# Designing a minibinder against a DUF465 protein

The target is a DUF465 domain-containing protein from Alphaproteobacteria.

Target sequence: MTHISQDLHNAFPDDEAVLRQLKAEDRHFQTLSARFDELDEEVLRIEAGTEPASDIRLEEIKKHRLALLDEIAACVAAAKTAA

Starting binder sequence: MSVIEYLERRLPGYSGWRLILIYMQYRNERRRAARRHGHHHHEEEDFEEVERYVRRELRRYEQ

All structures and binding outcomes here are computed predictions, not laboratory measurements.

## The target's charged surface

What happens when the starting binder takes three edits: arginine 18 to alanine, asparagine 28 to isoleucine and arginine 60 to glutamate? Arg18 rests on target Leu66 and forms a salt bridge with Asp70; Asn28 only grazes target Leu44, as Arg60 does target Glu59 and Lys63. The design is predicted to bind worse than the start, which remains the baseline. No reliable pose emerges. Losing the salt bridge may matter, but the edits cannot be separated.

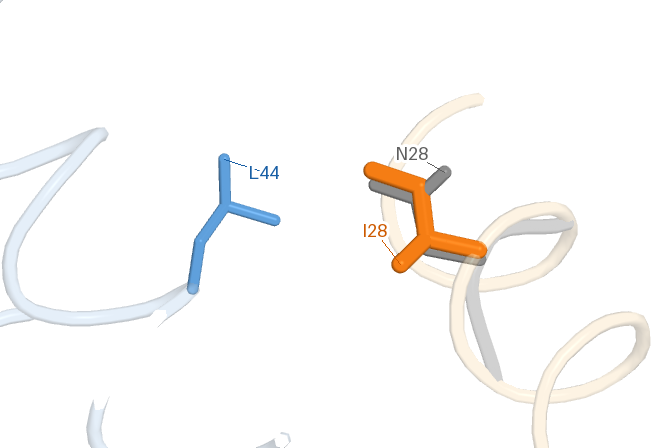
Asparagine 28 to isoleucine, overlaid on the baseline pose, with the old side chain gray, the new one orange and target Leu44 blue. The close-ups each come from a single predicted structure, whose polar contacts are dashed; the text follows the consensus of the predictions, so the two can differ.

How does arginine 32 to lysine fare? Binder Arg32 lies against target Glu47 in a salt bridge. The edit is predicted to be deleterious and leaves the binder's placement uncertain. Positive charge alone is apparently not what this site rewards.

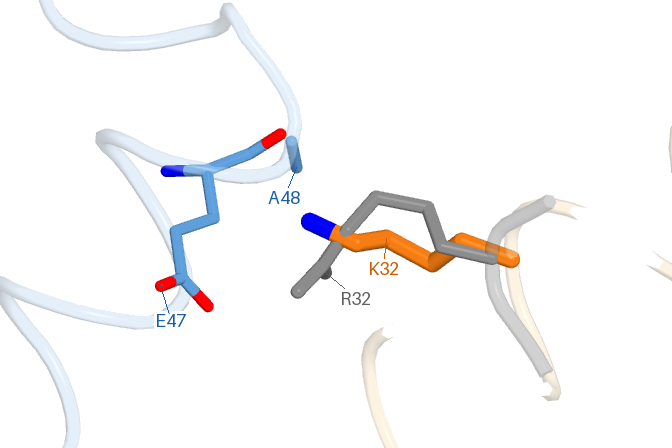
Arginine 32 to lysine, overlaid on the baseline pose beside target Glu47 and Ala48.

What about arginine 60 to histidine, where the binder just brushes target Glu59 and Lys63? This design comes out behind in the prediction. It has no dependable pose, and such faint original contacts do not explain the loss.

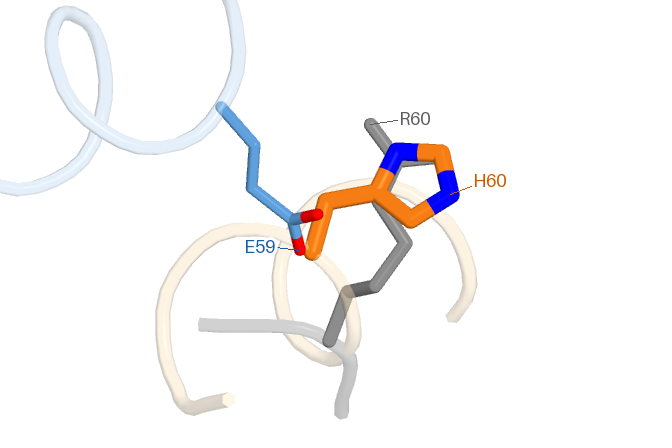
Arginine 60 to histidine, near target Glu59.

What does tyrosine 61 to aspartate do? The binder's ring lies across target Lys62, Lys63 and Leu66. The modelled interaction gets weaker, with no clear placement. Although aspartate could attract the lysines, it probably cannot replace a ring covering leucine and the lysines' hydrocarbon stems.

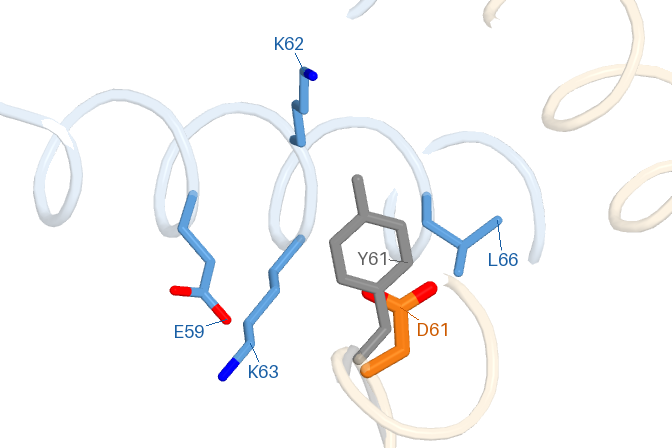
Tyrosine 61 to aspartate, overlaid on the baseline pose among target Glu59, Lys62, Lys63 and Leu66.

How do arginine 18 to glutamate, arginine 60 to methionine and tyrosine 61 to tryptophan combine? The old residues meet the target helix between Glu59 and Asp70. The combination underperforms in silico. Its contacts are unresolved, though binder Glu18 could repel target Asp70.

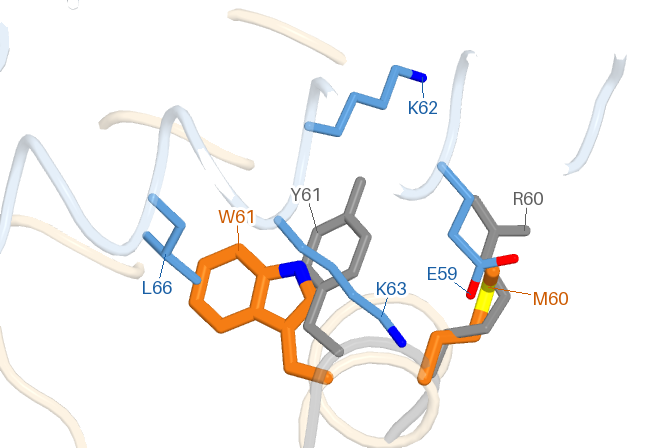
Tyrosine 61 to tryptophan and arginine 60 to methionine, overlaid on the baseline pose near target Glu59, Lys62, Lys63 and Leu66.

And arginine 18 to tyrosine, arginine 60 to glutamine and tyrosine 61 to glutamate, facing that same target helix? This set is predicted to be deleterious, so the start is still the baseline. There is no trustworthy pose, but removing both the Asp70 salt bridge and the binder's ring at 61 is a plausible cost.

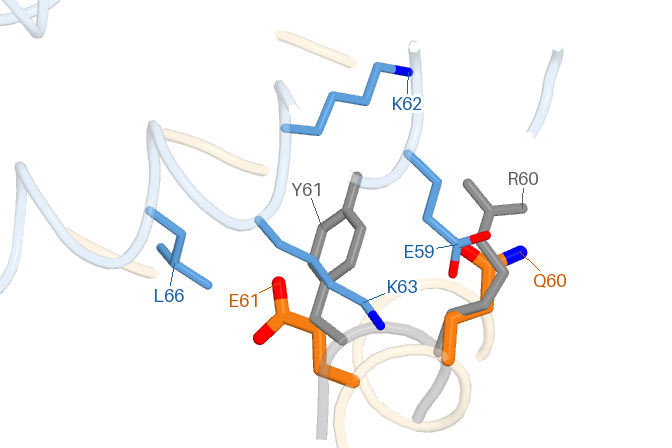
Tyrosine 61 to glutamate and arginine 60 to glutamine, overlaid on the baseline pose near target Glu59, Lys62, Lys63 and Leu66.

## The patch around target Phe12 and Leu69

What follows from tryptophan 17 to alanine? Binder Trp17 covers target Phe12, Leu69 and Ala73 and hydrogen-bonds to Asp70. The edit is predicted to be beneficial and enters the baseline. Ala17 touches target Ala11, Phe12 and Leu69. Elsewhere, binder Leu21 trades target Leu66 for Phe36, and binder Arg32 loses its salt bridge. The smaller side chain may let the helix settle differently.

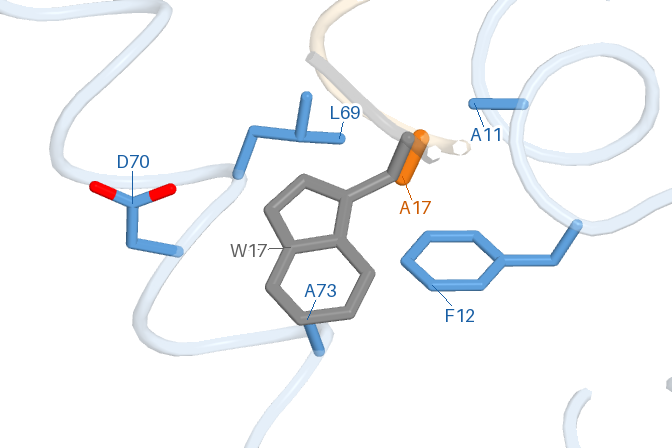
Tryptophan 17 to alanine, among target Ala11, Phe12, Leu69, Asp70 and Ala73.

What if alanine 17 to tryptophan accompanies glutamine 25 to aspartate and arginine 32 to leucine? Ala17 occupies the Phe12 patch, Gln25 touches target Lys62 and hydrogen-bonds to Arg65, and Arg32 leans on target Glu47. The design outperforms in silico and becomes the baseline. Trp17 regains target Ala73 and Asp70, Asp25 forms a salt bridge with target Arg65, and Leu32 meets target Glu47 and Ala48. Binder Leu21 recovers target Leu66, while binder Asn28 hydrogen-bonds to Glu47. Only positions 25 and 32 now differ from the start, so that pair carries the predicted gain over it, in unknown shares.

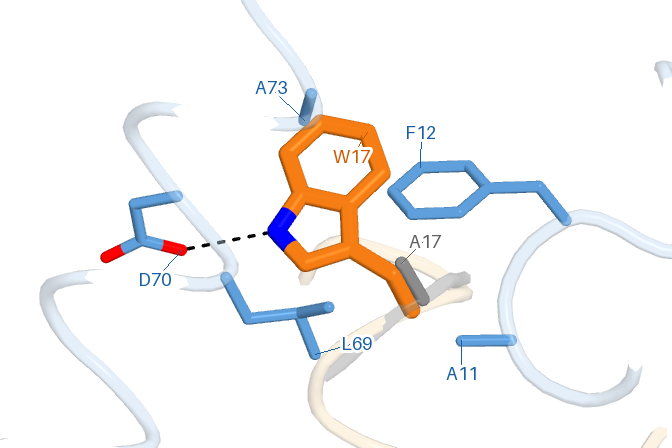
Alanine 17 to tryptophan, among target Ala11, Phe12, Leu69, Asp70 and Ala73.

How does the binder take tryptophan 17 to proline, isoleucine 20 to threonine and methionine 24 to glutamate? Beside Trp17's patch, Ile20 touches target Asn10 and Ala11, and Met24 touches target Asp7 and Asn10. The modelled interaction weakens. Thr20 keeps the same neighbours, but Pro17 loses target Ala73 and Asp70. Glu24 hydrogen-bonds to target Asn10 while approaching Asp7, another negative charge. Repulsion, lost packing or proline's strain on a helix could each contribute.

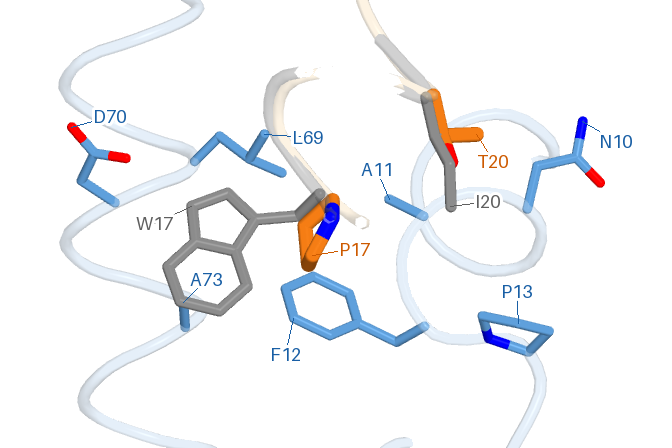
Tryptophan 17 to proline and isoleucine 20 to threonine, near target Asn10, Ala11, Phe12, Leu69, Asp70 and Ala73.

## The rim near target Glu59 and Lys63

What is the effect of glutamate 57 to lysine? Binder Glu57 makes only glancing contact with target Lys62. This design is predicted to bind better and is carried forward. Lys57 forms a salt bridge with target Glu59, while binder Asp25 gains target Lys62 and binder Leu32 loses target Ala48. Offering the acidic Glu59 an opposite charge is the likely benefit.

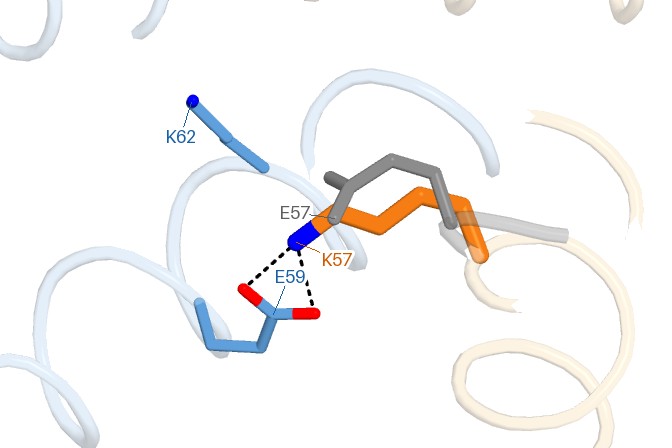
Glutamate 57 to lysine, beside target Glu59 and Lys62.

Where do leucine 32 to arginine, tyrosine 61 to phenylalanine and glutamine 63 to tyrosine lead? Leu32 touches target Glu47, Tyr61 rests on target Glu59, Lys63 and Leu66, and the binder's terminal Gln63 skims target Lys63. The design comes out far behind in the prediction. Arg32 forms a salt bridge with target Glu47, Phe61 covers target Lys62, Lys63 and Leu66, and Tyr63 touches target Lys63 and hydrogen-bonds to Asp70. Binder Arg60 loses its packing against Glu59, but these contacts hardly explain so large a drop.

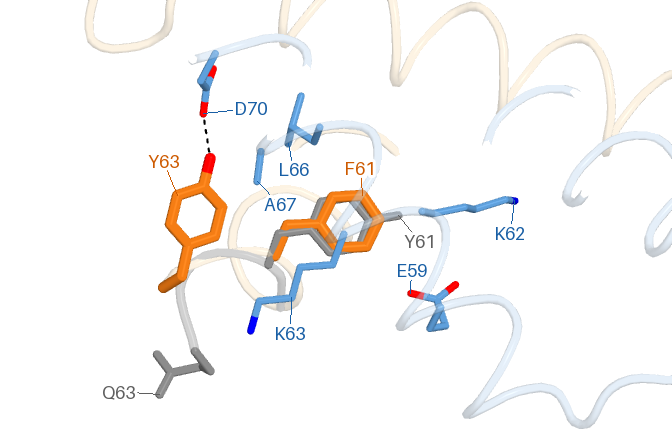
Tyrosine 61 to phenylalanine and glutamine 63 to tyrosine, near target Glu59, Lys62, Lys63, Leu66 and Asp70.

## The centre near target Arg65 and its flanks

What comes of aspartate 25 to tryptophan? Binder Asp25 touches target Lys62 and pairs with the charge of Arg65. The edit is predicted to be strongly deleterious. No convincing pose remains, suggesting that this site needs a smaller, polar partner for arginine.

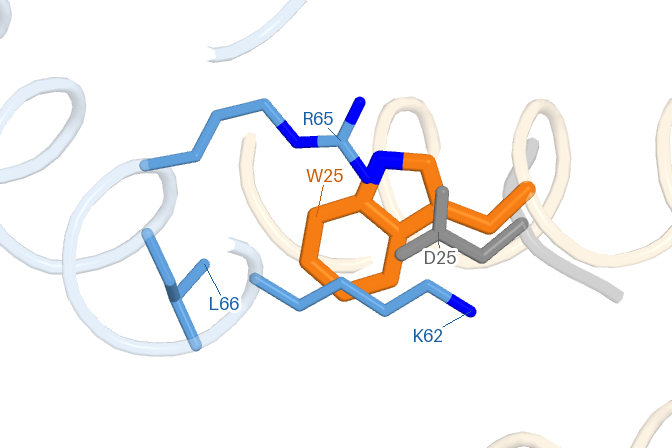
Aspartate 25 to tryptophan, near target Lys62, Arg65 and Leu66.

How does leucine 21 to isoleucine compare? Binder Leu21 nestles among target Phe36, Arg65, Leu66 and Leu69. The modelled interaction gets much weaker. Ile21 retains only Leu69. The two side chains have the same atoms, but isoleucine branches nearer the backbone and probably fits this hollow poorly.

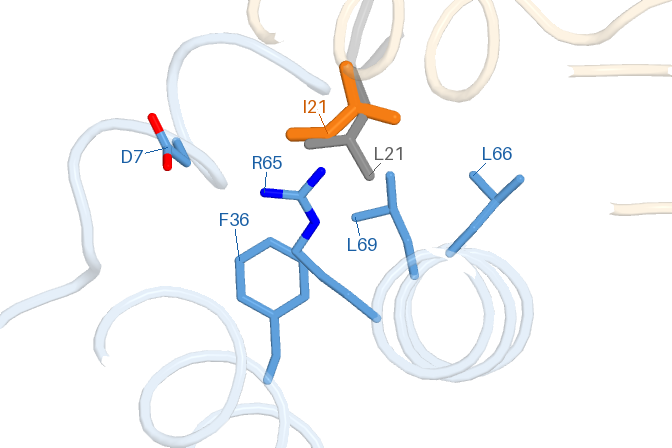
Leucine 21 to isoleucine, among target Asp7, Phe36, Arg65, Leu66 and Leu69.

What about tryptophan 17 to leucine, methionine 24 to lysine and arginine 60 to glutamine? Trp17 spans the Phe12 patch, Met24 meets target Asp7 and Asn10, and Arg60 now has a salt bridge with target Glu59. This design is predicted to bind far worse. Leu17 touches target Asp7, Leu8, Ala11, Leu69 and Ala73, losing Phe12 and Asp70. Lys24 gains a salt bridge with target Asp7, while Gln60 only hydrogen-bonds to Glu59. The losses may outweigh the new pair, though no edit is isolated.

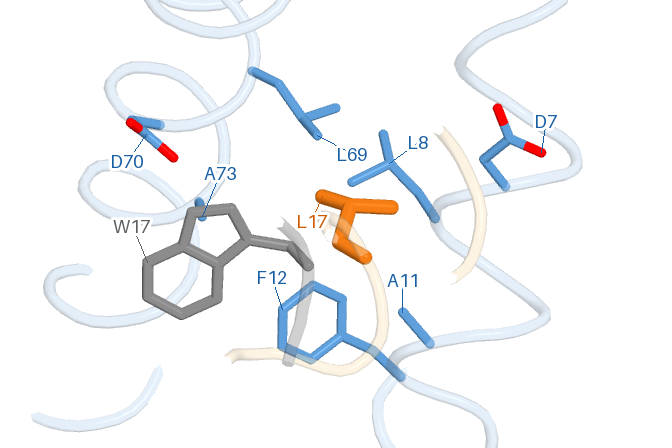
Tryptophan 17 to leucine, among target Asp7, Leu8, Ala11, Phe12, Leu69, Asp70 and Ala73.

What results from isoleucine 20 to valine, arginine 60 to phenylalanine and tyrosine 61 to arginine? Ile20 touches target Asn10 and Ala11, Arg60 pairs with target Glu59, and Tyr61 covers target Glu59, Lys63 and Leu66. The design underperforms by a wide margin in silico and cannot be placed reliably. Possible causes include the lost salt bridge and a positive charge replacing the ring beside the target's lysines.

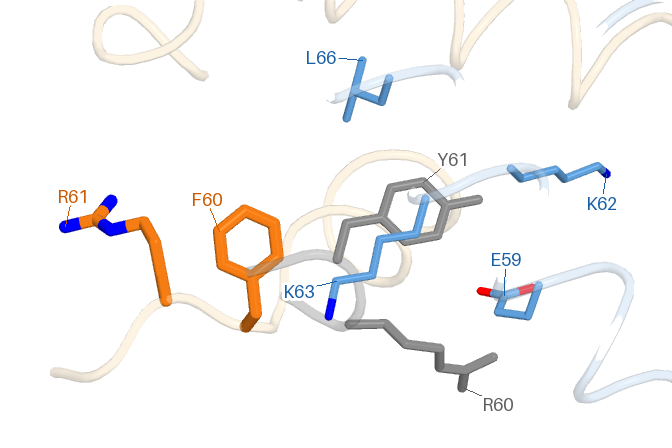
Tyrosine 61 to arginine and arginine 60 to phenylalanine, overlaid on the baseline pose near target Glu59, Lys62, Lys63 and Leu66.

How do isoleucine 20 to threonine, aspartate 25 to glutamine and leucine 32 to phenylalanine fare together? Ile20 meets target Asn10 and Ala11, Asp25 target Lys62 and Arg65, and Leu32 target Glu47. The design comes out ahead in the prediction and becomes the baseline. Thr20 keeps the same neighbours, Gln25 swaps the Arg65 salt bridge for a hydrogen bond, and Phe32 spreads over target Leu44, Glu47 and Ala48. Broader nonpolar contact is a plausible reason, but the credit belongs to the set.

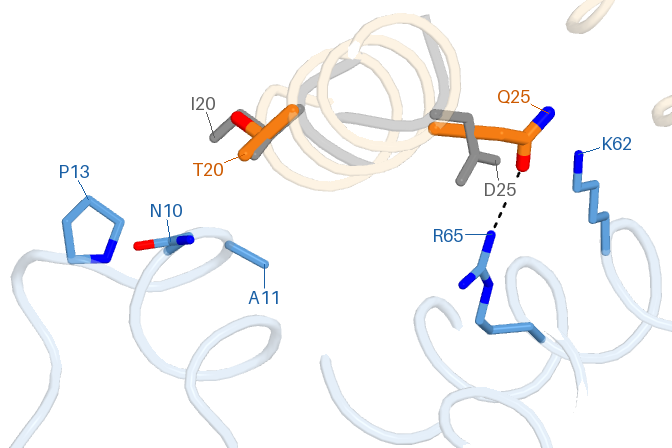
Isoleucine 20 to threonine and aspartate 25 to glutamine, near target Asn10, Ala11, Pro13, Lys62 and Arg65.

## The whole interface

This last design is the best overall, with a confidently modelled interface, and is predicted to bind far better than the start. It differs from the start at Thr20, Phe32 and Lys57.

Best binder sequence: MSVIEYLERRLPGYSGWRLTLIYMQYRNERRFAARRHGHHHHEEEDFEEVERYVRRKLRRYEQ

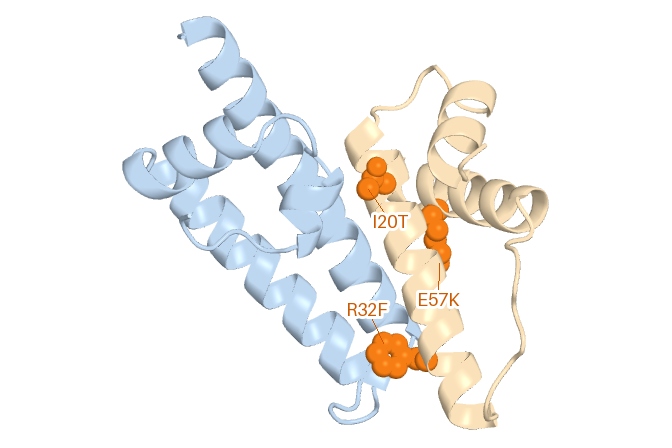
The final complex, with the target pale blue, the binder pale orange and side chains that differ from the start as orange spheres.

On the binder's second helix, the predictions favor leucine at 21 against target Phe36, Leu66 and Leu69, and glutamine or aspartate at 25 for target Arg65. The leading designs place leucine or phenylalanine at 32 and keep Arg18 paired with target Asp70. They also carry Trp17, although alanine does better in the only isolated comparison. Position 20 appears to accept isoleucine or threonine.

On the third helix, the predictions favor Lys57 and Arg60 facing target Glu59, and Tyr61 across the target's lysines and Leu66. They argue against binder Ile21 and Trp25 most strongly, and also against Lys32, His60 and Asp61. Replacing Arg18 or putting a charge at 24 looks unfavorable too, but that evidence comes only from combined edits.